Researcher: The target is a DUF2511 domain-containing protein from the Rhizobium/Agrobacterium group.

Target sequence: MPAALLAAVCMASAADAGPVVPEAGDFRVQAIRKVQGEDNWPFLAEEGFLICAPSLGQKLVYFVPKGADGENEYPVALDSNLMSMAMVNIGRGNAFRPYANFEDLTNRLSPYITMGKRLCDQPAGTVIPESSL

Starting minibinder: MKKILRQVADLIYLKIMAEKMYSEEEMKEFLKKYNGENLKDVKTPKELVKKYLEDFKKFKEELKQ

A model of the two together, with the target as the first chain:
Amino acid sequence: MPAALLAAVCMASAADAGPVVPEAGDFRVQAIRKVQGEDNWPFLAEEGFLICAPSLGQKLVYFVPKGADGENEYPVALDSNLMSMAMVNIGRGNAFRPYANFEDLTNRLSPYITMGKRLCDQPAGTVIPESSL
Amino acid sequence: MKKILRQVADLIYLKIMAEKMYSEEEMKEFLKKYNGENLKDVKTPKELVKKYLEDFKKFKEELKQ
């Protein structure tokens, strides 16, 4: 009974599992960069922002590359479901360093997907700057 | 930062719409044939979503014959 009551409140109440489409204030942002000598860094850009927002009960992760001119480039979806990632990223050119096969790409992305999903555990609007101290 | 986050939100909309409208097999067939050439000059996710979903809808209708 208590578990069923909790599920009913989470599923049926006006306090839903998150928005369908997040607003800007729903995101969490963390600056990340390639560490010297890191061989498994998956992105062509050597730095950028890791971004997470909840949507329909899922934690959705994106990477915003920082271009050579310092400008934010087109966002890249990060998803362990490669089909979903390919659909969202189509027509945008390749954002990833060369990989041998899809398993290799997934293995390289996995730590950043995990890091990004943990970022959604922070309060909405959290911005974690690069360790610039 | 608000500008890029709004662009990410548009891409999330694309993901939701694609997953609602398309089976996994339809997505595989589309991705094999679709090269994205008509999308290369599109600079914003909002415009990309519009063109991409229109093209996929046409492709899906062509599969029905």

Modeller: All the structures and outcomes here are computed, so they are plausible predictions that no measurement has confirmed.

Researcher: What happens on changing the binder's leucine 39 to tyrosine?

Modeller: It is expected to enhance affinity, and this candidate becomes the parent sequence. In this loop, leucine makes a backbone hydrogen bond to target Arg92, whereas tyrosine rests against target Ile90. Covering that hydrophobic side chain with a ring may outweigh losing the bond.

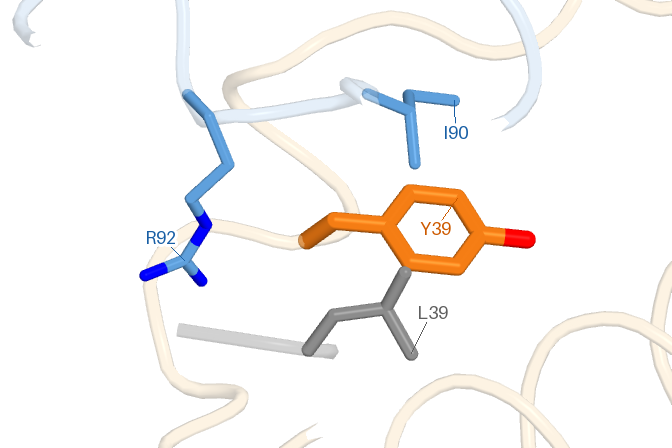
Leucine 39 to tyrosine, with the old side chain gray, the new one orange, and target Ile90 and Arg92 blue. Throughout, dashed lines are the polar contacts of just the one model drawn; the description keeps to bonds found in a majority of the models.

Researcher: And alanine 18 to isoleucine, in the first helix?

Modeller: That comes out ahead in the prediction and is carried forward. Alanine reaches only target Met87, while isoleucine also meets Val88, as does binder Leu14 now. The larger side chain probably fills out this nonpolar patch.

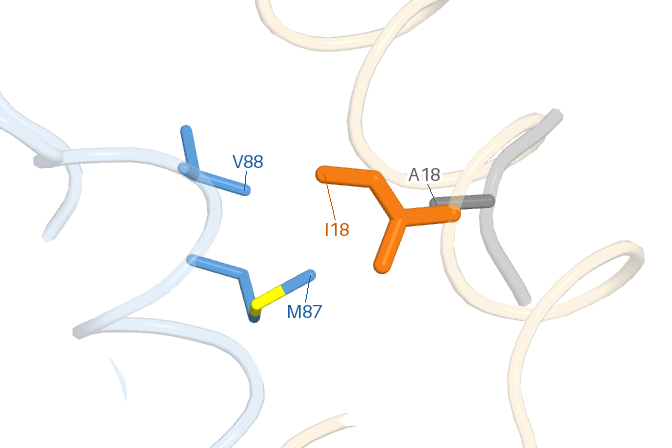
Alanine 18 to isoleucine, beside target Met87 and Val88.

Researcher: What about asparagine 35 to proline?

Modeller: It is predicted to be tolerated, without benefit, so the parent sequence stays. Asparagine only grazes target Ile90 and proline has no lasting contact, suggesting that this loop side chain contributes little to the interface.

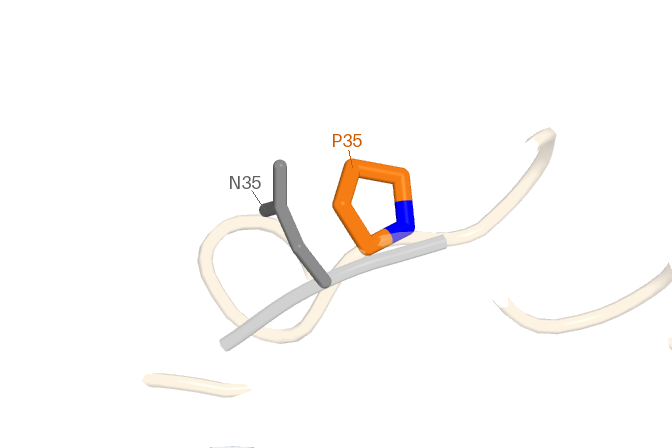
Asparagine 35 to proline in the binder.

Researcher: How does leucine 48 to tyrosine fare, in the third helix?

Modeller: It is computed to be strongly unfavorable. Leucine lies against target Ile90. Tyrosine keeps that contact, adds target Tyr74 and Arg92, and hydrogen-bonds to the backbone of Val88 and Ile90. However, binder Leu11 and Leu14 lose target Val88, and binder Glu19 loses its bond to target Ser84. Accommodating the ring may disturb the first helix's fit.

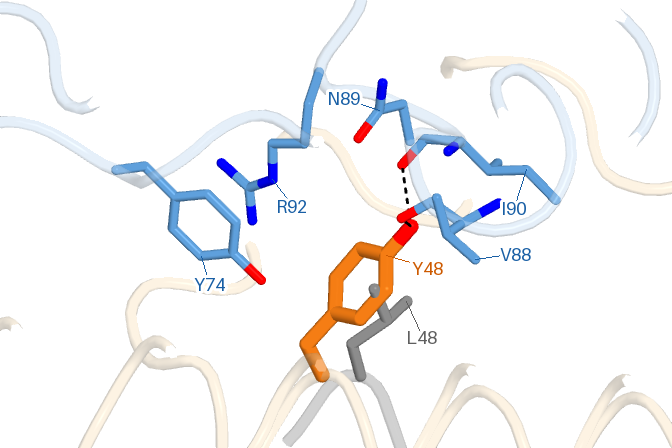
Leucine 48 to tyrosine, among target Tyr74, Val88, Ile90 and Arg92.

Researcher: And proline 45 to glycine, in the same helix?

Modeller: That is expected to reduce affinity greatly. Proline sits against target Tyr74, which glycine hardly reaches, and the first helix loses contacts with target Ile51 and Val88. Proline's ring likely supplies both nonpolar surface and rigidity.

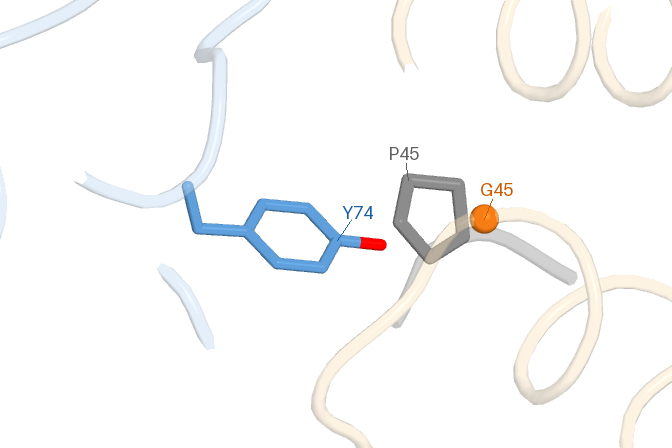
Proline 45 to glycine, beside target Tyr74.

Researcher: Suppose tyrosine 22 to arginine comes with leucine 48 to valine?

Modeller: The pair comes out behind in the prediction. Loop residue 22 gives up target Met87 and finds no stable partner, while residue 48 trades target Ile90 for Tyr74. Either loss of hydrophobic packing could be responsible, and this candidate cannot separate them.

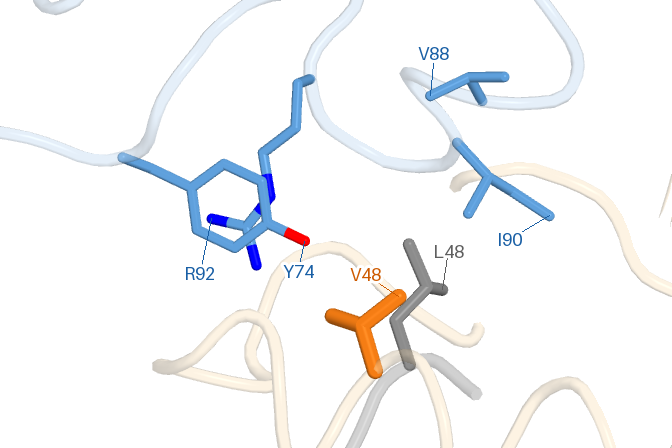
Leucine 48 to valine, with target Tyr74, Val88, Ile90 and Arg92.

Researcher: What does leucine 48 to lysine do alone?

Modeller: It is predicted to be damaging. Lysine retains the contact with target Ile90 and adds hydrogen bonds to Tyr74 and the backbone of Val88 and Ile90. Those bonds may not repay the cost of drawing a charged group out of water.

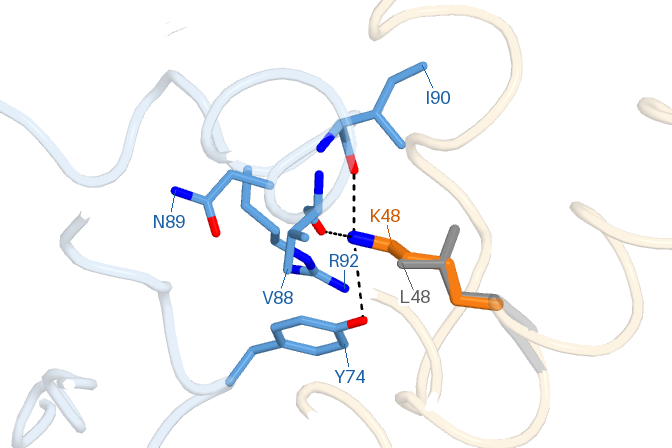
Leucine 48 to lysine, near target Tyr74, Val88 and Ile90.

Researcher: And leucine 48 to arginine?

Modeller: This candidate falls far behind in the prediction. Arginine lies against target Tyr74 and hydrogen-bonds to it and to the Ile90 backbone, but leucine's packing with Ile90 disappears. So does binder Val42's backbone bond to target Arg92. A modest nonpolar side chain seems to suit this site better than added polar bonds do, and leucine stays.

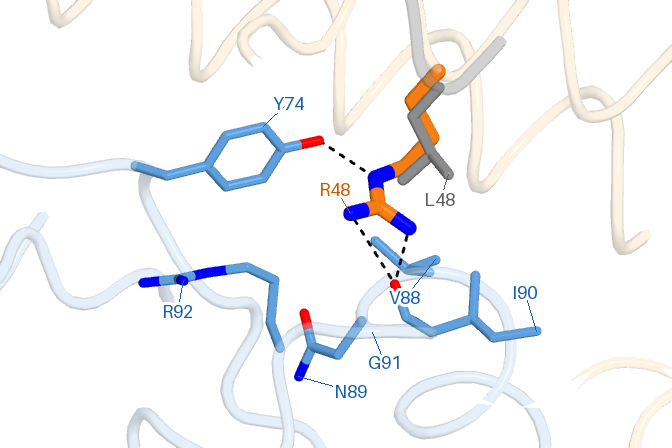
Leucine 48 to arginine, near target Tyr74, Ile90 and Arg92.

Researcher: What about tyrosine 39 to isoleucine?

Modeller: The change is computed to be unfavorable. Both residues touch target Ile90, but binder Leu48 now loses that contact while binder Tyr34 gains it. A branched side chain may arrange this loop less well than tyrosine does.

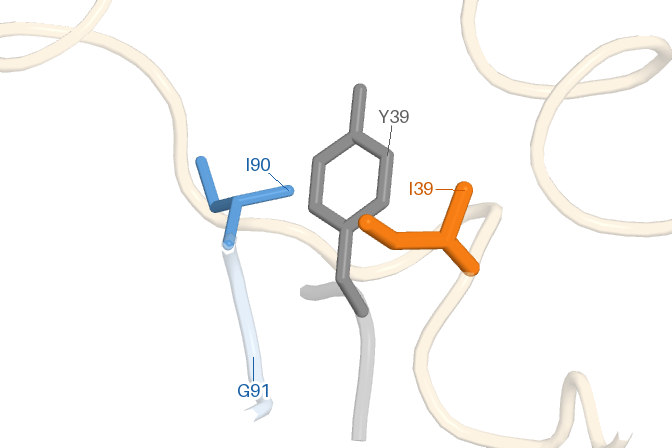
Tyrosine 39 to isoleucine, beside target Ile90 and Gly91.

Researcher: And isoleucine 18 to alanine together with tyrosine 39 to isoleucine?

Modeller: Together they are expected to reduce affinity sharply. Binder Ile39 contacts target Ile90 and Gly91, but alanine loses target Val88 and only brushes Met87. The drop exceeds that for Ile39 alone, which supports having more than a methyl group at position 18.

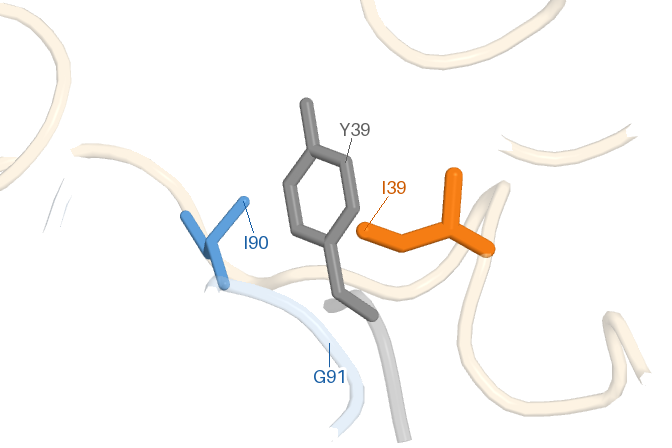
Tyrosine 39 to isoleucine in the paired candidate, with target Ile90 and Gly91.

Researcher: How about isoleucine 18 to methionine?

Modeller: It comes out level in the prediction, so isoleucine is retained. Methionine loses target Val88 and scarcely meets Met87, much like alanine, so the contacts do not explain why it holds up.

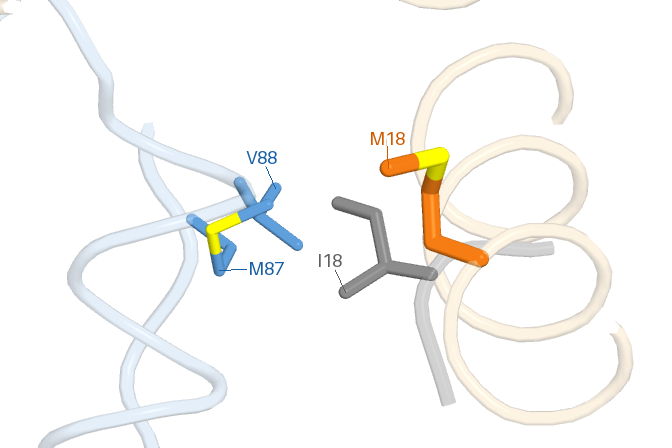
Isoleucine 18 to methionine, beside target Met87 and Val88.

Researcher: What follows from glycine 36 to alanine plus tyrosine 52 to methionine?

Modeller: The combination is predicted to be advantageous and becomes the parent sequence. Loop residue 36 stays at the fringe of target Ile90 and Gly91. In the third helix, methionine keeps tyrosine's packing against target Met87 and Ile90 but lacks its hydrogen bond to the Met87 backbone. Binder Glu19 gains a bond to target Asn81, and binder Glu24 meets target Met83. A flexible methionine might let the helices settle better, though neither change can be credited alone.

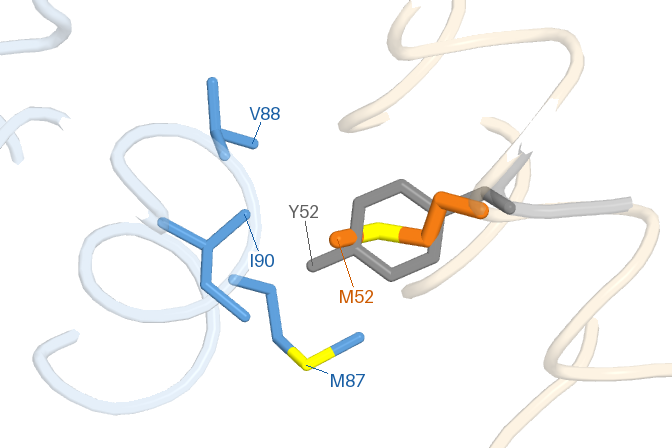
Tyrosine 52 to methionine, with target Met87, Val88 and Ile90.

Researcher: And phenylalanine 30 to isoleucine, in the second helix?

Modeller: That is expected to reduce affinity. Either side chain reaches target Met87, but contacts shift elsewhere: target Val88 meets binder Lys15 in place of Leu11, and binder Glu19 loses its bond to target Asn81. The ring may help hold the helices in position.

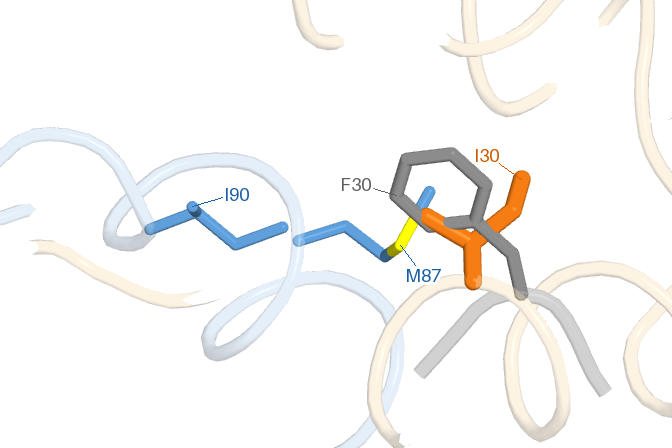
Phenylalanine 30 to isoleucine, near target Met87 and Ile90.

Researcher: What about lysine 43 to tryptophan?

Modeller: It is computed to be neutral and is not kept. From this loop, lysine skims target Tyr74 and Arg92, while tryptophan lies against Arg92. Aromatic rings often pair well with arginine, but here the contact brings no evident gain.

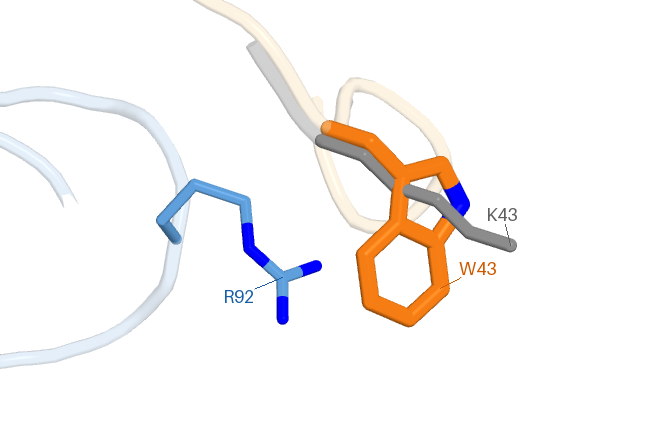
Lysine 43 to tryptophan, beside target Arg92.

Researcher: And methionine 1 to phenylalanine?

Modeller: It is predicted to be severely damaging. Phenylalanine keeps methionine's contacts with target Val29 and Phe49 and adds Val127, so the contacts alone do not account for the result. Perhaps a rigid ring fits this hydrophobic spot less comfortably than a flexible chain.

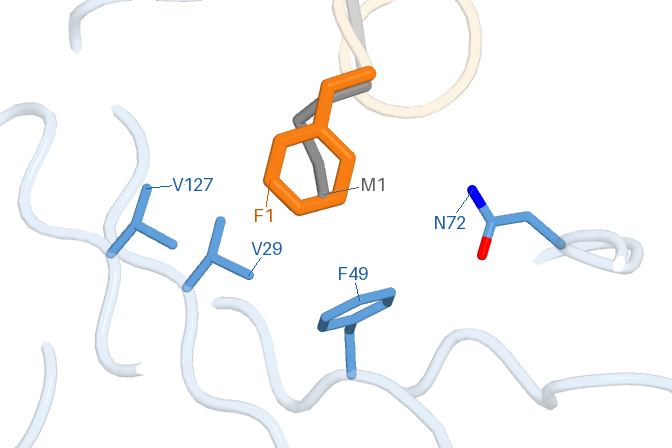
Methionine 1 to phenylalanine, among target Val29, Phe49, Asn72 and Val127.

Researcher: How do methionine 17 to glutamate and tyrosine 39 to phenylalanine fare together?

Modeller: They come out behind in the prediction. Residue 17, in the first helix, has no persistent target contact in either form, and residue 39 still meets target Ile90. Binder Glu19 loses its bond to target Asn81, and binder Phe56 loses target Met87. The cause could be the new charge, the missing hydroxyl or both.

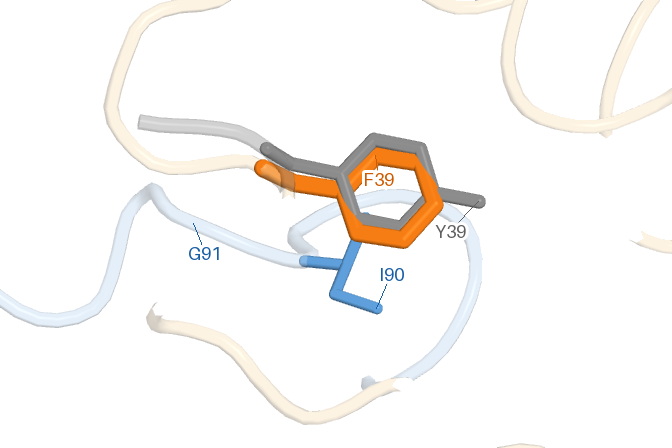
Tyrosine 39 to phenylalanine, beside target Ile90 and Gly91.

Researcher: What about phenylalanine 56 to methionine, in the third helix?

Modeller: It is expected to enhance affinity greatly, and it joins the parent sequence. Both side chains contact target Met87, but with methionine, binder Tyr22, Met27 and Leu31 gain contacts with target Met87, Ser84 and Ala86, respectively. The slimmer chain plausibly lets the second helix and its adjoining loop close around this target helix.

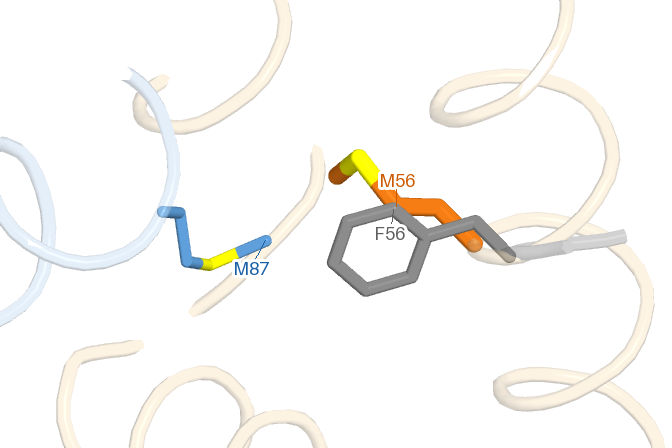
Phenylalanine 56 to methionine, beside target Met87.

Researcher: And glutamate 24 to phenylalanine, in the second helix?

Modeller: It is predicted to be tolerated, with no advantage, so glutamate stays. Both rest against target Met83. That such different side chains serve equally suggests an undemanding, perhaps partly exposed position.

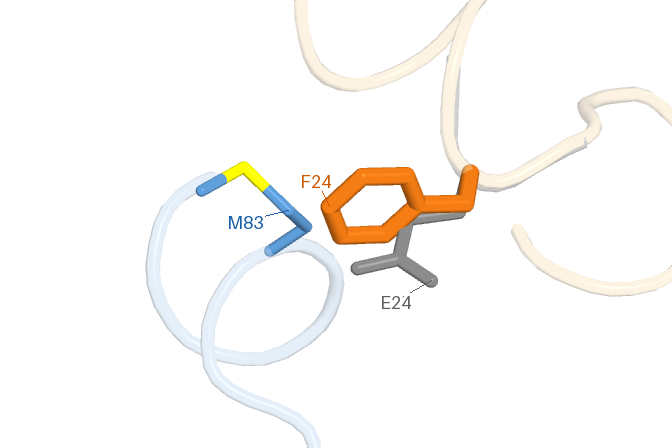
Glutamate 24 to phenylalanine, beside target Met83.

Researcher: What does lysine 15 to phenylalanine do, in the first helix?

Modeller: It is computed to be unfavorable. Lysine lies along target Leu60 and forms a salt bridge with Asp79. Phenylalanine keeps Leu60 and adds target Ser84 and Val88, but cannot pair with the charge. The salt bridge appears to be worth more than the extra packing, even though binder Glu19 no longer sits close to the like charge of target Asp79.

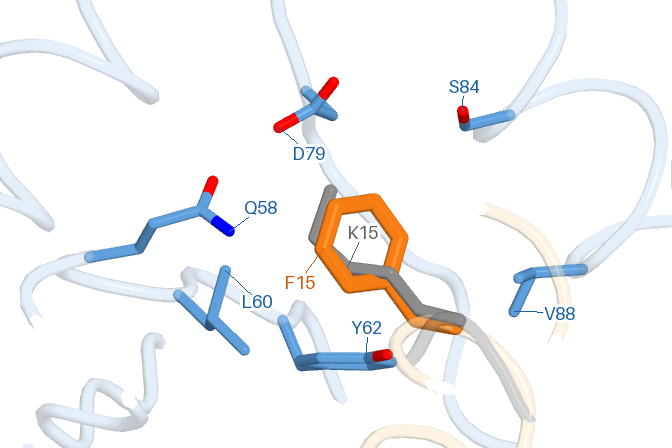
Lysine 15 to phenylalanine, among target Leu60, Asp79, Ser84 and Val88.

Researcher: Which candidate is best overall?

Modeller: It is the one combining leucine 39 to tyrosine, alanine 18 to isoleucine, glycine 36 to alanine, tyrosine 52 to methionine and phenylalanine 56 to methionine. It comes out far ahead of the start in the prediction, and its interface is modelled with confidence.

Its sequence is: MKKILRQVADLIYLKIMIEKMYSEEEMKEFLKKYNAENYKDVKTPKELVKKMLEDMKKFKEELKQ

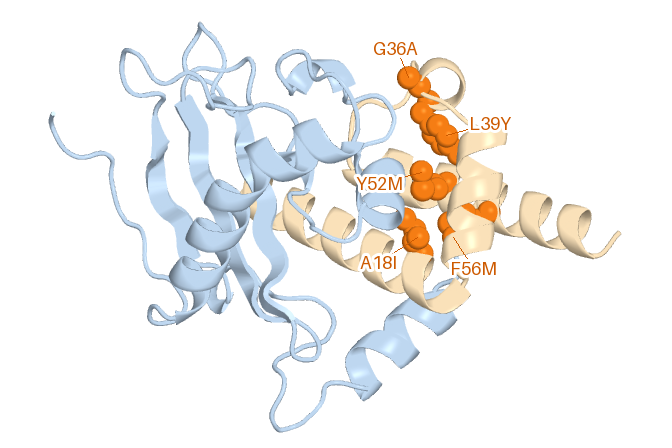
The whole final complex, with the target pale blue, the binder pale orange and side chains that differ from the start as orange spheres.

Researcher: So what does this target want from a binder?

Modeller: The predictions favor well-fitted hydrophobic side chains over two regions. In one, binder Ile4, Leu5, Val8, Leu11, Ile12 and Ile16 form a stripe across a target surface that includes Phe27, Ile51, Leu60, Tyr62 and Pro75, although no candidate varies them. Alongside that stripe, methionine is preferred to phenylalanine at binder position 1, and Lys15 supplies a positive partner for target Asp79.

The other region runs from target Met83 to Ile90 and centers on Met87. Here the predictions favor a binder with isoleucine or methionine at 18, phenylalanine at 30, tyrosine at 39 and especially methionine at 56. Met52 is supported only in combination with Ala36. Binder Pro45 against target Tyr74 is worth preserving, as is Leu48, while positions 24, 35 and 43 each accept a very different residue.

The predictions argue against charged or bulky polar residues at 48, trimming 18 to alanine or 45 to glycine, and exchanging the salt bridge at 15 for packing. Extra contacts at one residue often come with losses elsewhere, so the favored side chain tends to be the one that lets the rest of the binder stay seated on the target.